# Shaping a minibinder interface against UPF0235 protein FJW79_00780

The starting design was a 75-residue minibinder that laid two helices against its target, the UPF0235 protein FJW79_00780 from Actinomycetota. Every structure and binding outcome described here was computed, not measured.

Target sequence: MAGMALPPEVVAPHPDGVVVTVWVVPGASRDEVVGRHGGALRVRVTAPADGGRANRAAAALVARALGGEGGTVISGRASRRKRVVVAGVSAAAAAMRLQSVIGDG

Starting binder sequence: SLSPREQLEFFEKLYKIVFRRLRRVFRRAQRAKREEEEEEAKELTAEADILYSIARYIYKMMKIAKELLREEEAQ

The predicted pose of the binder on its target:
């Protein structure tokens, strides 16, 4: 009923679009949005955790999931817990799309 | 005055109401976009953003109520 699968703290408004808090698992078998990891969106990427490849893959995956124009990691580049800014989508739209992607919550 | 438990129950109920309306408004906005109803789509998108802001505020209140309840139980 209510969309409680993701806390609204996962997706927040940002001047350049939205900011999404993510937990990134690098070196996975496929790119996918998995669900919730505490106060973050859990994502898996095939890219290894070196040279910023996992960061770029995670940002691209999140941007695609939200229907945004592009994604940029703005914090946590050396950490699994990252913040990604996604352009071209409102906070409400991003939140609703993520609810749909990870299932009814 | 409401106890921390009563506050939490109140905000949880209010959150569900606001989020239900948000979901409905968002679906209408998407429909308006598909039908190329630009002004309607803009108005509904703006309403959805307001509802999401309200939902985020209510969630913050729920967190505060949970903290108060935890402190009460620790006494």
């Amino acid at each position: 009923m209510a969309g409680m699968a993701l806390p609204p703290e996962v997706v927040a408004p940002h001047p350049d679009g939205v900011v999404v808090t993510v937990w990134v698992v690098p070196g996975a078998s496929r790119d996918e949005v998995v669900g919730r990891h505490g106060g973050a969106l859990r994502v898996r990427v095939t890219a290894p955790a070196d040279g910023g490849r996992a960061n770029r893959a995670a940002a691209a995956l999140v941007a695609r999931a939200l229907g945004g124009e592009g994604g940029t990691v703005i914090s946590g580049r050396a950490s699994r817990r990252k913040r990604v800014v996604v352009a071209g989508v409102s906070a409400a739209a991003a939140a609703m799309r993520l609810q749909s992607v990870i299932g009814d919550g | 005055s409401l106890s921390p438990r009563e506050q939490l129950e109140f905000f949880e109920k209010l959150y569900k109401i606001v989020f239900r309306r948000l979901r409905r408004v968002f679906r209408r906005a998407q429909r308006a976009k598909r039908e190329e109803e630009e002004e309607e789509a803009k108005e509904l998108t703006a309403e959805a953003d307001i509802l999401y802001s309200i939902a985020r505020y209510i969630y913050k209140m729920m967190k505060i109520a949970k903290e108060l309840l935890r402190e009460e139980e620790a006494q």

On the binder's first helix, Y15, F19, L22 and F26 covered a largely nonpolar patch formed by target G3, M4, P8, A93 and M96. On the second, Y52 nestled among target P8, A91, A92 and A95 and hydrogen-bonded to the backbone of target P8 and V11. Binder D49 hydrogen-bonded to target S90 and the backbone of A92. Farther along, binder R56 lay against target A12 and P13, binder Y59 covered target P7, P8 and E9, and binder K63 formed a salt bridge with that glutamate.

Each round introduced mutations into the best binder so far, called the reference, and was judged against it.

## The central tyrosine and its neighbors

In round 1, when R23K and Y52I were introduced into the starting design, predicted binding was greatly weakened. Binder R23 had only grazed target M96, whereas Y52 had combined ring packing with hydrogen bonds that an isoleucine side chain cannot make. Losing the tyrosine was the likelier cause, but the variant could not be placed reliably on the target, and neither mutation was tested alone.

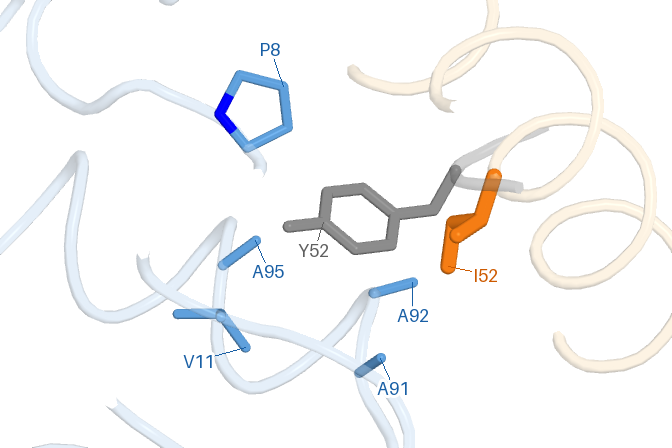
Y52I is laid onto the earlier pose beside target P8, V11, A91, A92 and A95, with the old side chain gray, the new one orange and target residues blue. In every panel, a dashed line is a polar contact in that particular model; the text follows the consensus of the predictions, so the two can differ.

In round 2, R20V and A48I sharply lowered predicted binding. Binder R20 had made no lasting contact, and A48 had just brushed target A92. A bulky, branched isoleucine may have crowded that close approach, although no dependable model of the complex emerged to show it.

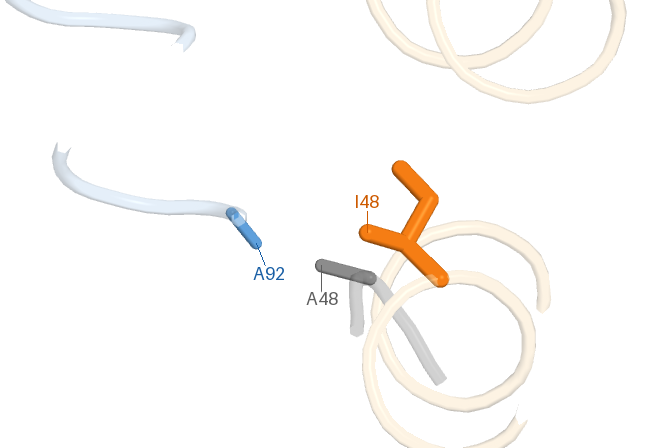
A48I is shown beside target A92.

Applied to the reference in round 3, F19Y and D49E favored predicted binding. Binder Y19 stayed against target M96 but lost the contact with G3. Binder E49 kept the hydrogen bonds to target S90 and the A92 backbone, added one to the A93 backbone, and rested against S90 and A92.

Backbone NH groups at the start of a helix, as in this part of the target, are natural partners for a carboxylate, and glutamate's extra carbon plausibly helped it reach them. The gain belonged to the pair, however, and both mutations were carried forward.

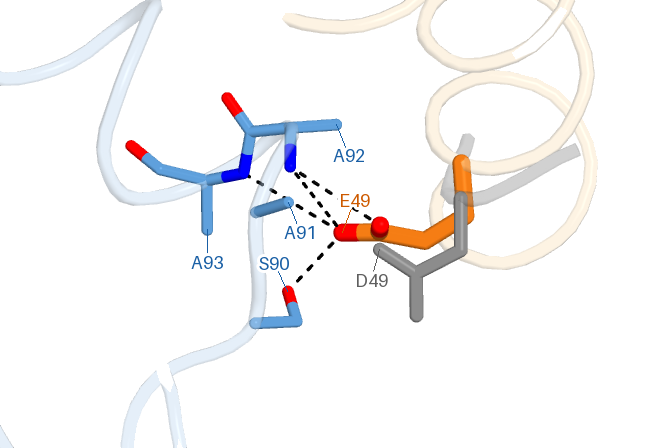
D49E is shown with target S90, A91, A92 and A93.

## The second helix and the proline patch

In round 4, the predicted effect of L44F and E67R on binding was neutral. Neither binder position engaged the target steadily before or after, and the reference was retained.

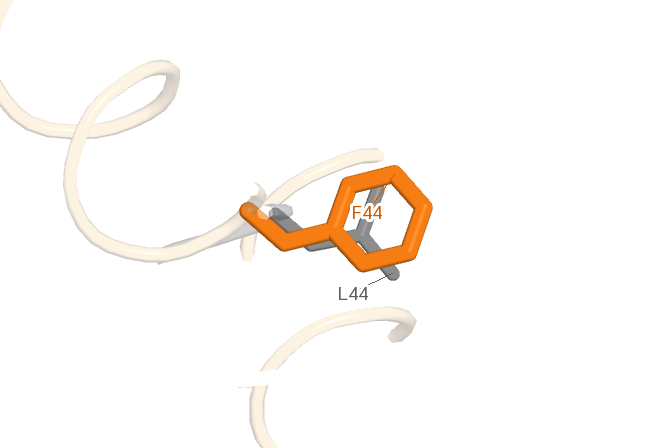
L44F is shown with no target residue close enough to draw.

After Y19Q, R23N and Y59I in round 5, the binder was predicted to bind far more loosely. Binder Y19 had leaned on target M96, binder R23 had skimmed target M96 and D104, and binder Y59 had covered target P7 and P8. Aromatic rings pair well with methionine and proline, so removing both rings may explain why no convincing bound arrangement remained.

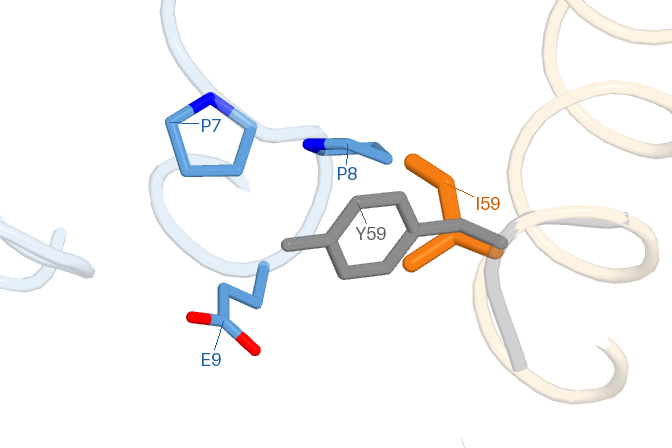
Y59I is laid onto the earlier pose beside target P7, P8 and E9.

Bearing F26V and Y59Q in round 6, the binder was modelled to bind less strongly. Binder V26 kept the contacts with target A93 and M96 and added A92, while binder Q59 left target P7 and P8 to lie against L6 and hydrogen-bond to its backbone.

The whole binder shifted. Its Y15 gained hydrogen bonds to the backbone of target M4 and L6, and its K16 met M4, but Y15 and Y52 both lost their hold on target P8. The new hydrogen bonds apparently did not make up for leaving the prolines, and the variant was dropped.

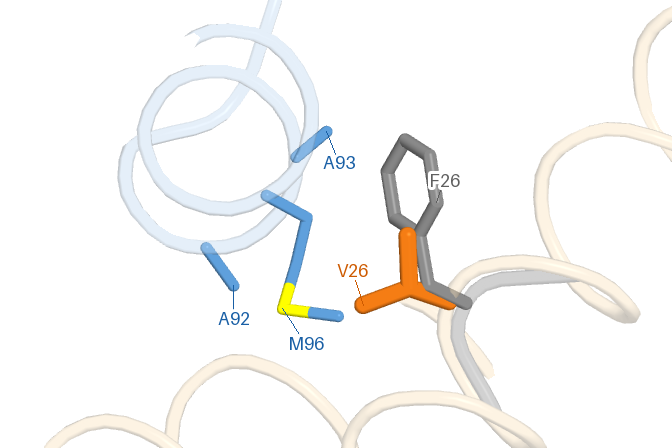
F26V is shown with target A92, A93 and M96, with the old binder laid onto the new pose.

## Around target S90 and A92

When R23L, F26L and E49D were introduced into the reference in round 7, predicted binding was greatly weakened. The mutations altered the light touch on target M96 and D104, removed the ring over target A93 and M96, and shortened the acid facing target S90. No trustworthy placement was found. Aspartate had been compatible with the starting pose, so its return alone seemed unlikely to explain so large a loss.

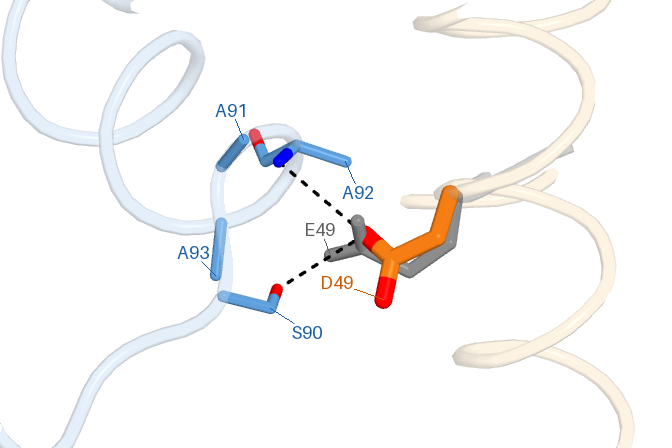
E49D is shown with target S90, A91, A92 and A93.

In round 8, R23I and E49Y steeply lowered predicted binding. Binder R23 had been peripheral, but E49 had hydrogen-bonded to target S90 and the nearby backbone. A large neutral ring was probably a poor substitute for that carboxylate, although the variant's position was too uncertain to reveal its contacts.

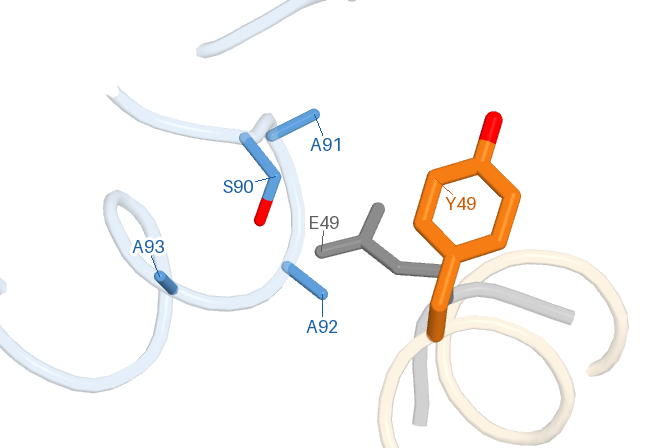
E49Y is shown with target S90, A91, A92 and A93.

Applied to the reference in round 9, R23Q and Y52E strongly disfavored predicted binding. Again no reliable complex emerged. Glutamate would have put a charge among target P8, A91, A92 and A95, where the tyrosine ring had fitted, and shedding water there would probably be costly. Still, each variant that changed binder R23 had fared badly, so that arginine may have mattered more than its faint contacts suggested.

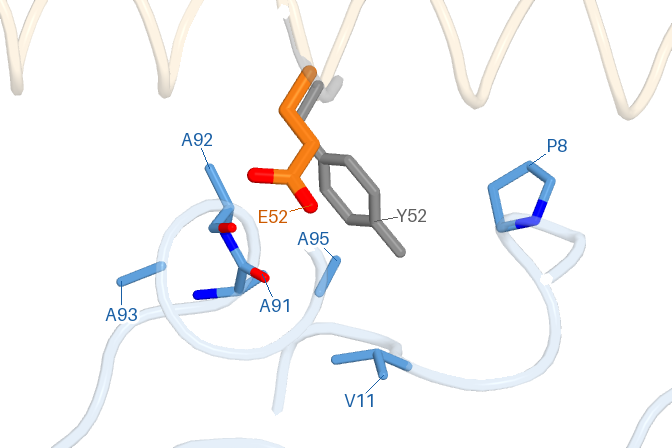
Y52E is laid onto the earlier pose beside target P8, V11, A91, A92, A93 and A95.

## The target's N-terminal loop

In round 10, the effect of P4L, K13R and A55L on predicted binding was an improvement. Binder positions 4 and 13 had no stable target contact in either form. Binder A55 had scarcely reached target P8, whereas L55 settled against target M4, and binder Y19 now met target G3 and M4 too. Leucine plausibly filled nonpolar space beside the methionine, though its contribution was not isolated. All three mutations entered the reference.

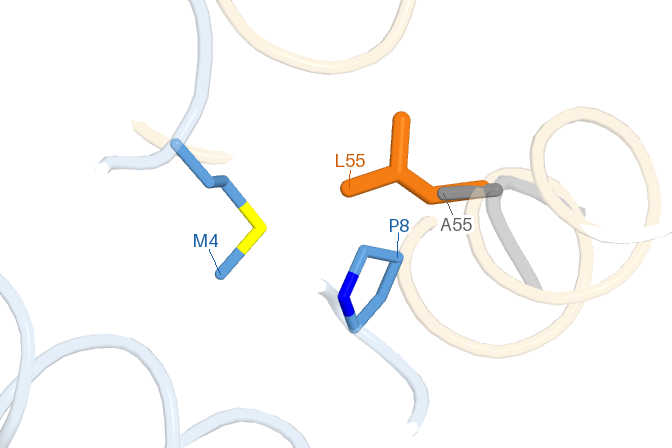
A55L is shown with target M4 and P8.

After Y15F and Q30E in round 11, the binder was expected to bind tighter. In the reference, binder Y15 had rested only on target P8, while F15 contacted both M4 and P8. Binder E30 came just within reach of target R97, which Q30 had not engaged. A less polar ring, a weak attraction between opposite charges, or both could have helped, and both mutations were kept.

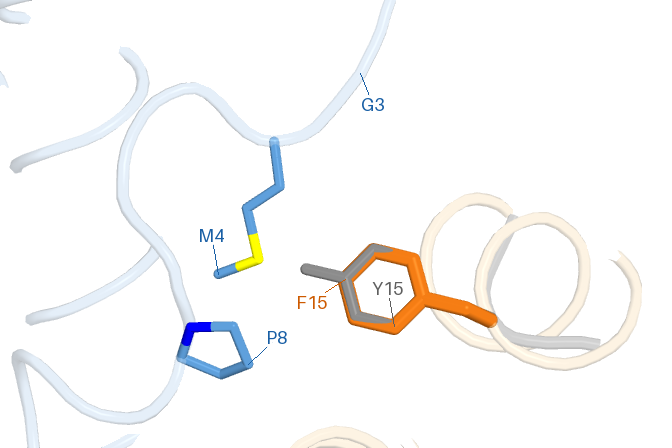
Y15F is shown with target G3, M4 and P8.

## The binder's surface and polar contacts

Bearing S1G and E47K in round 12, the binder was predicted to bind with about the same strength. Neither position held a target contact before or after, even with the charge reversed at 47, and the mutations were not adopted.

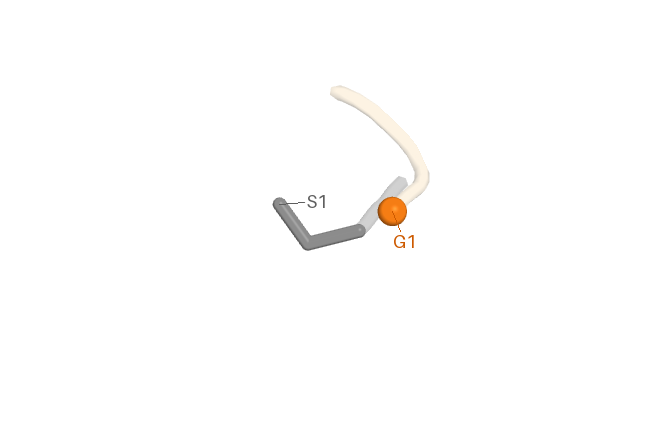
S1G is shown with no target residue close enough to draw.

When F26L, E49H and K63R were introduced into the reference in round 13, computed binding was severely weakened. Binder F26 had covered target A93 and M96, and binder E49 by then hydrogen-bonded to target S90 and the backbone of A91 and A92. Arginine could in principle have preserved the salt bridge from binder K63 to target E9, so the lost ring and carboxylate were the stronger suspects. With no credible pose, their roles could not be separated.

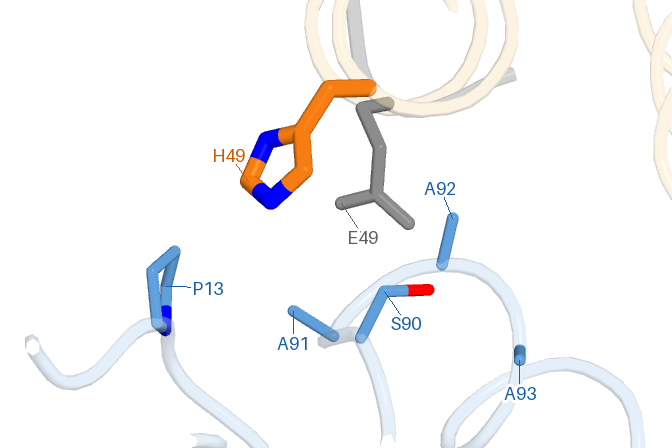
E49H is shown with target P13, S90, A91, A92 and A93.

## Along the flanks of the binder's helices

In round 14, V25A and K66R kept predicted binding steady. Neither the trimmed nonpolar side chain nor the exchanged basic one had a persistent partner on the target, and the reference stood.

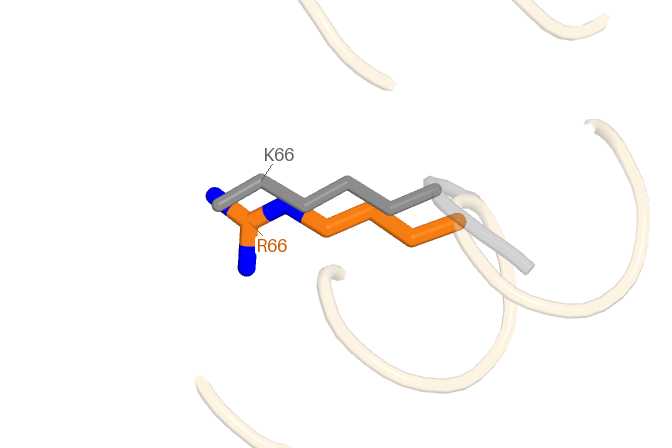
K66R is shown with no target residue close enough to draw.

Applied to the reference in round 15, A29S and I58V were neutral for predicted binding. Both positions remained without steady target contacts. Binder Y19 lost its contact with target G3, which suggested that this contact contributed little. Neither mutation was kept.

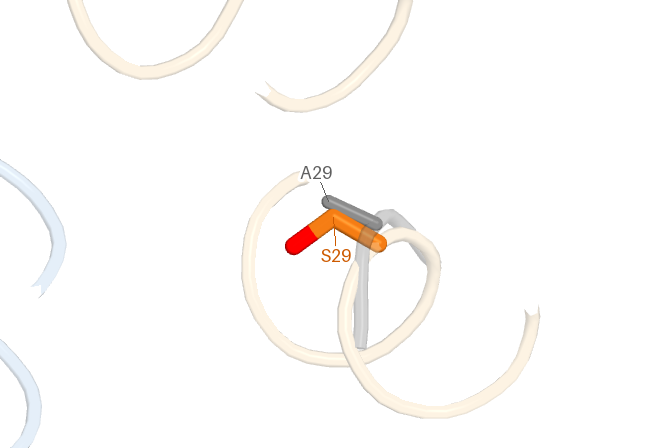
A29S is shown with no target residue near enough to include.

In round 16, the computed effect of A29S and I50K on binding was neutral. Both made the binder more polar at sites that engaged the target in neither version, and the reference stayed unchanged.

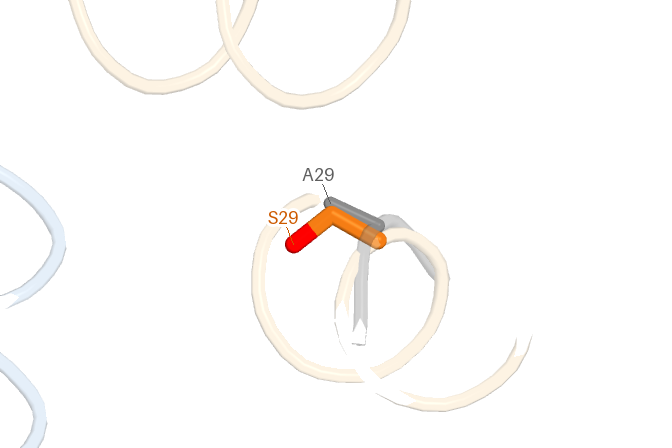
A29S appears with no target residue close enough to draw.

After S1G, R27L and L44F in round 17, the binder was expected to bind much as before. None of the old or new residues contacted the target consistently, and these mutations were also set aside.

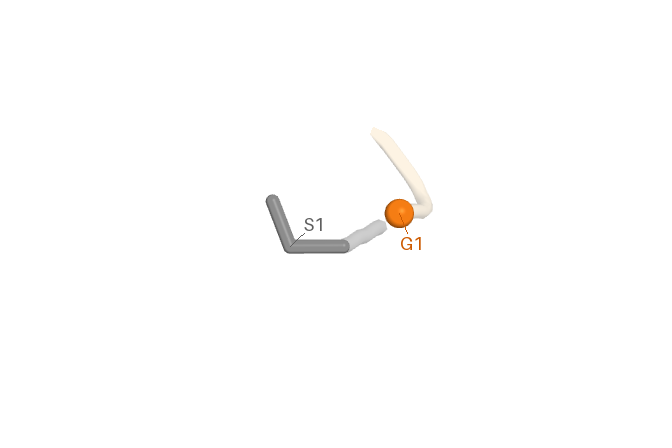
S1G appears with no target residue near enough to include.

## The assembled interface

The best design was the reference from round 11, which carried P4L, K13R, Y15F, F19Y, Q30E, D49E and A55L. Its predicted binding was far better than that of the starting design, and its interface was modelled with confidence.

Final binder sequence: SLSLREQLEFFERLFKIVYRRLRRVFRRAERAKREEEEEEAKELTAEAEILYSILRYIYKMMKIAKELLREEEAQ

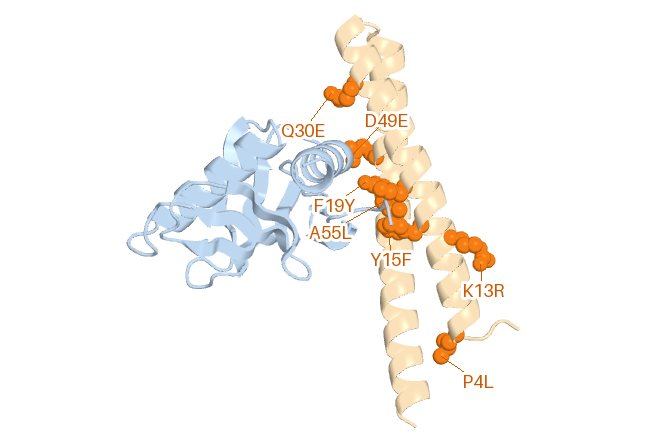
The final complex is shown with the target pale blue, the binder pale orange and the side chains that differ from the start as orange spheres.

The predictions favored a broad nonpolar surface over the target's methionines, prolines and alanines. Binder F15, Y19 and L55 gathered around target M4, while binder Y19, L22 and F26 covered target M96. A tyrosine at binder position 59 lay across target P7 and P8, and another at 52 supplied both central packing and hydrogen bonds to the target backbone.

Among polar residues, they favored a glutamate at binder position 49, long enough to reach target S90 and the start of the adjoining helix. The best design also kept R56, which hydrogen-bonded to the backbone of target P8 and V11, and K63, which paired with target E9. Binder K33 sat near the like charge of target R97, a possible liability that went untested.

The predictions disfavored variants that gave up the rings at binder positions 19, 26, 52 or 59, replaced E49 or R23, or put a bulky residue at 48. These mutations always came in combinations, so each individual warning remained an inference. Changes confined to positions without target contacts made little difference, while the favored designs kept the aromatic core and extended their reach toward target M4 and the helix beginning after S90.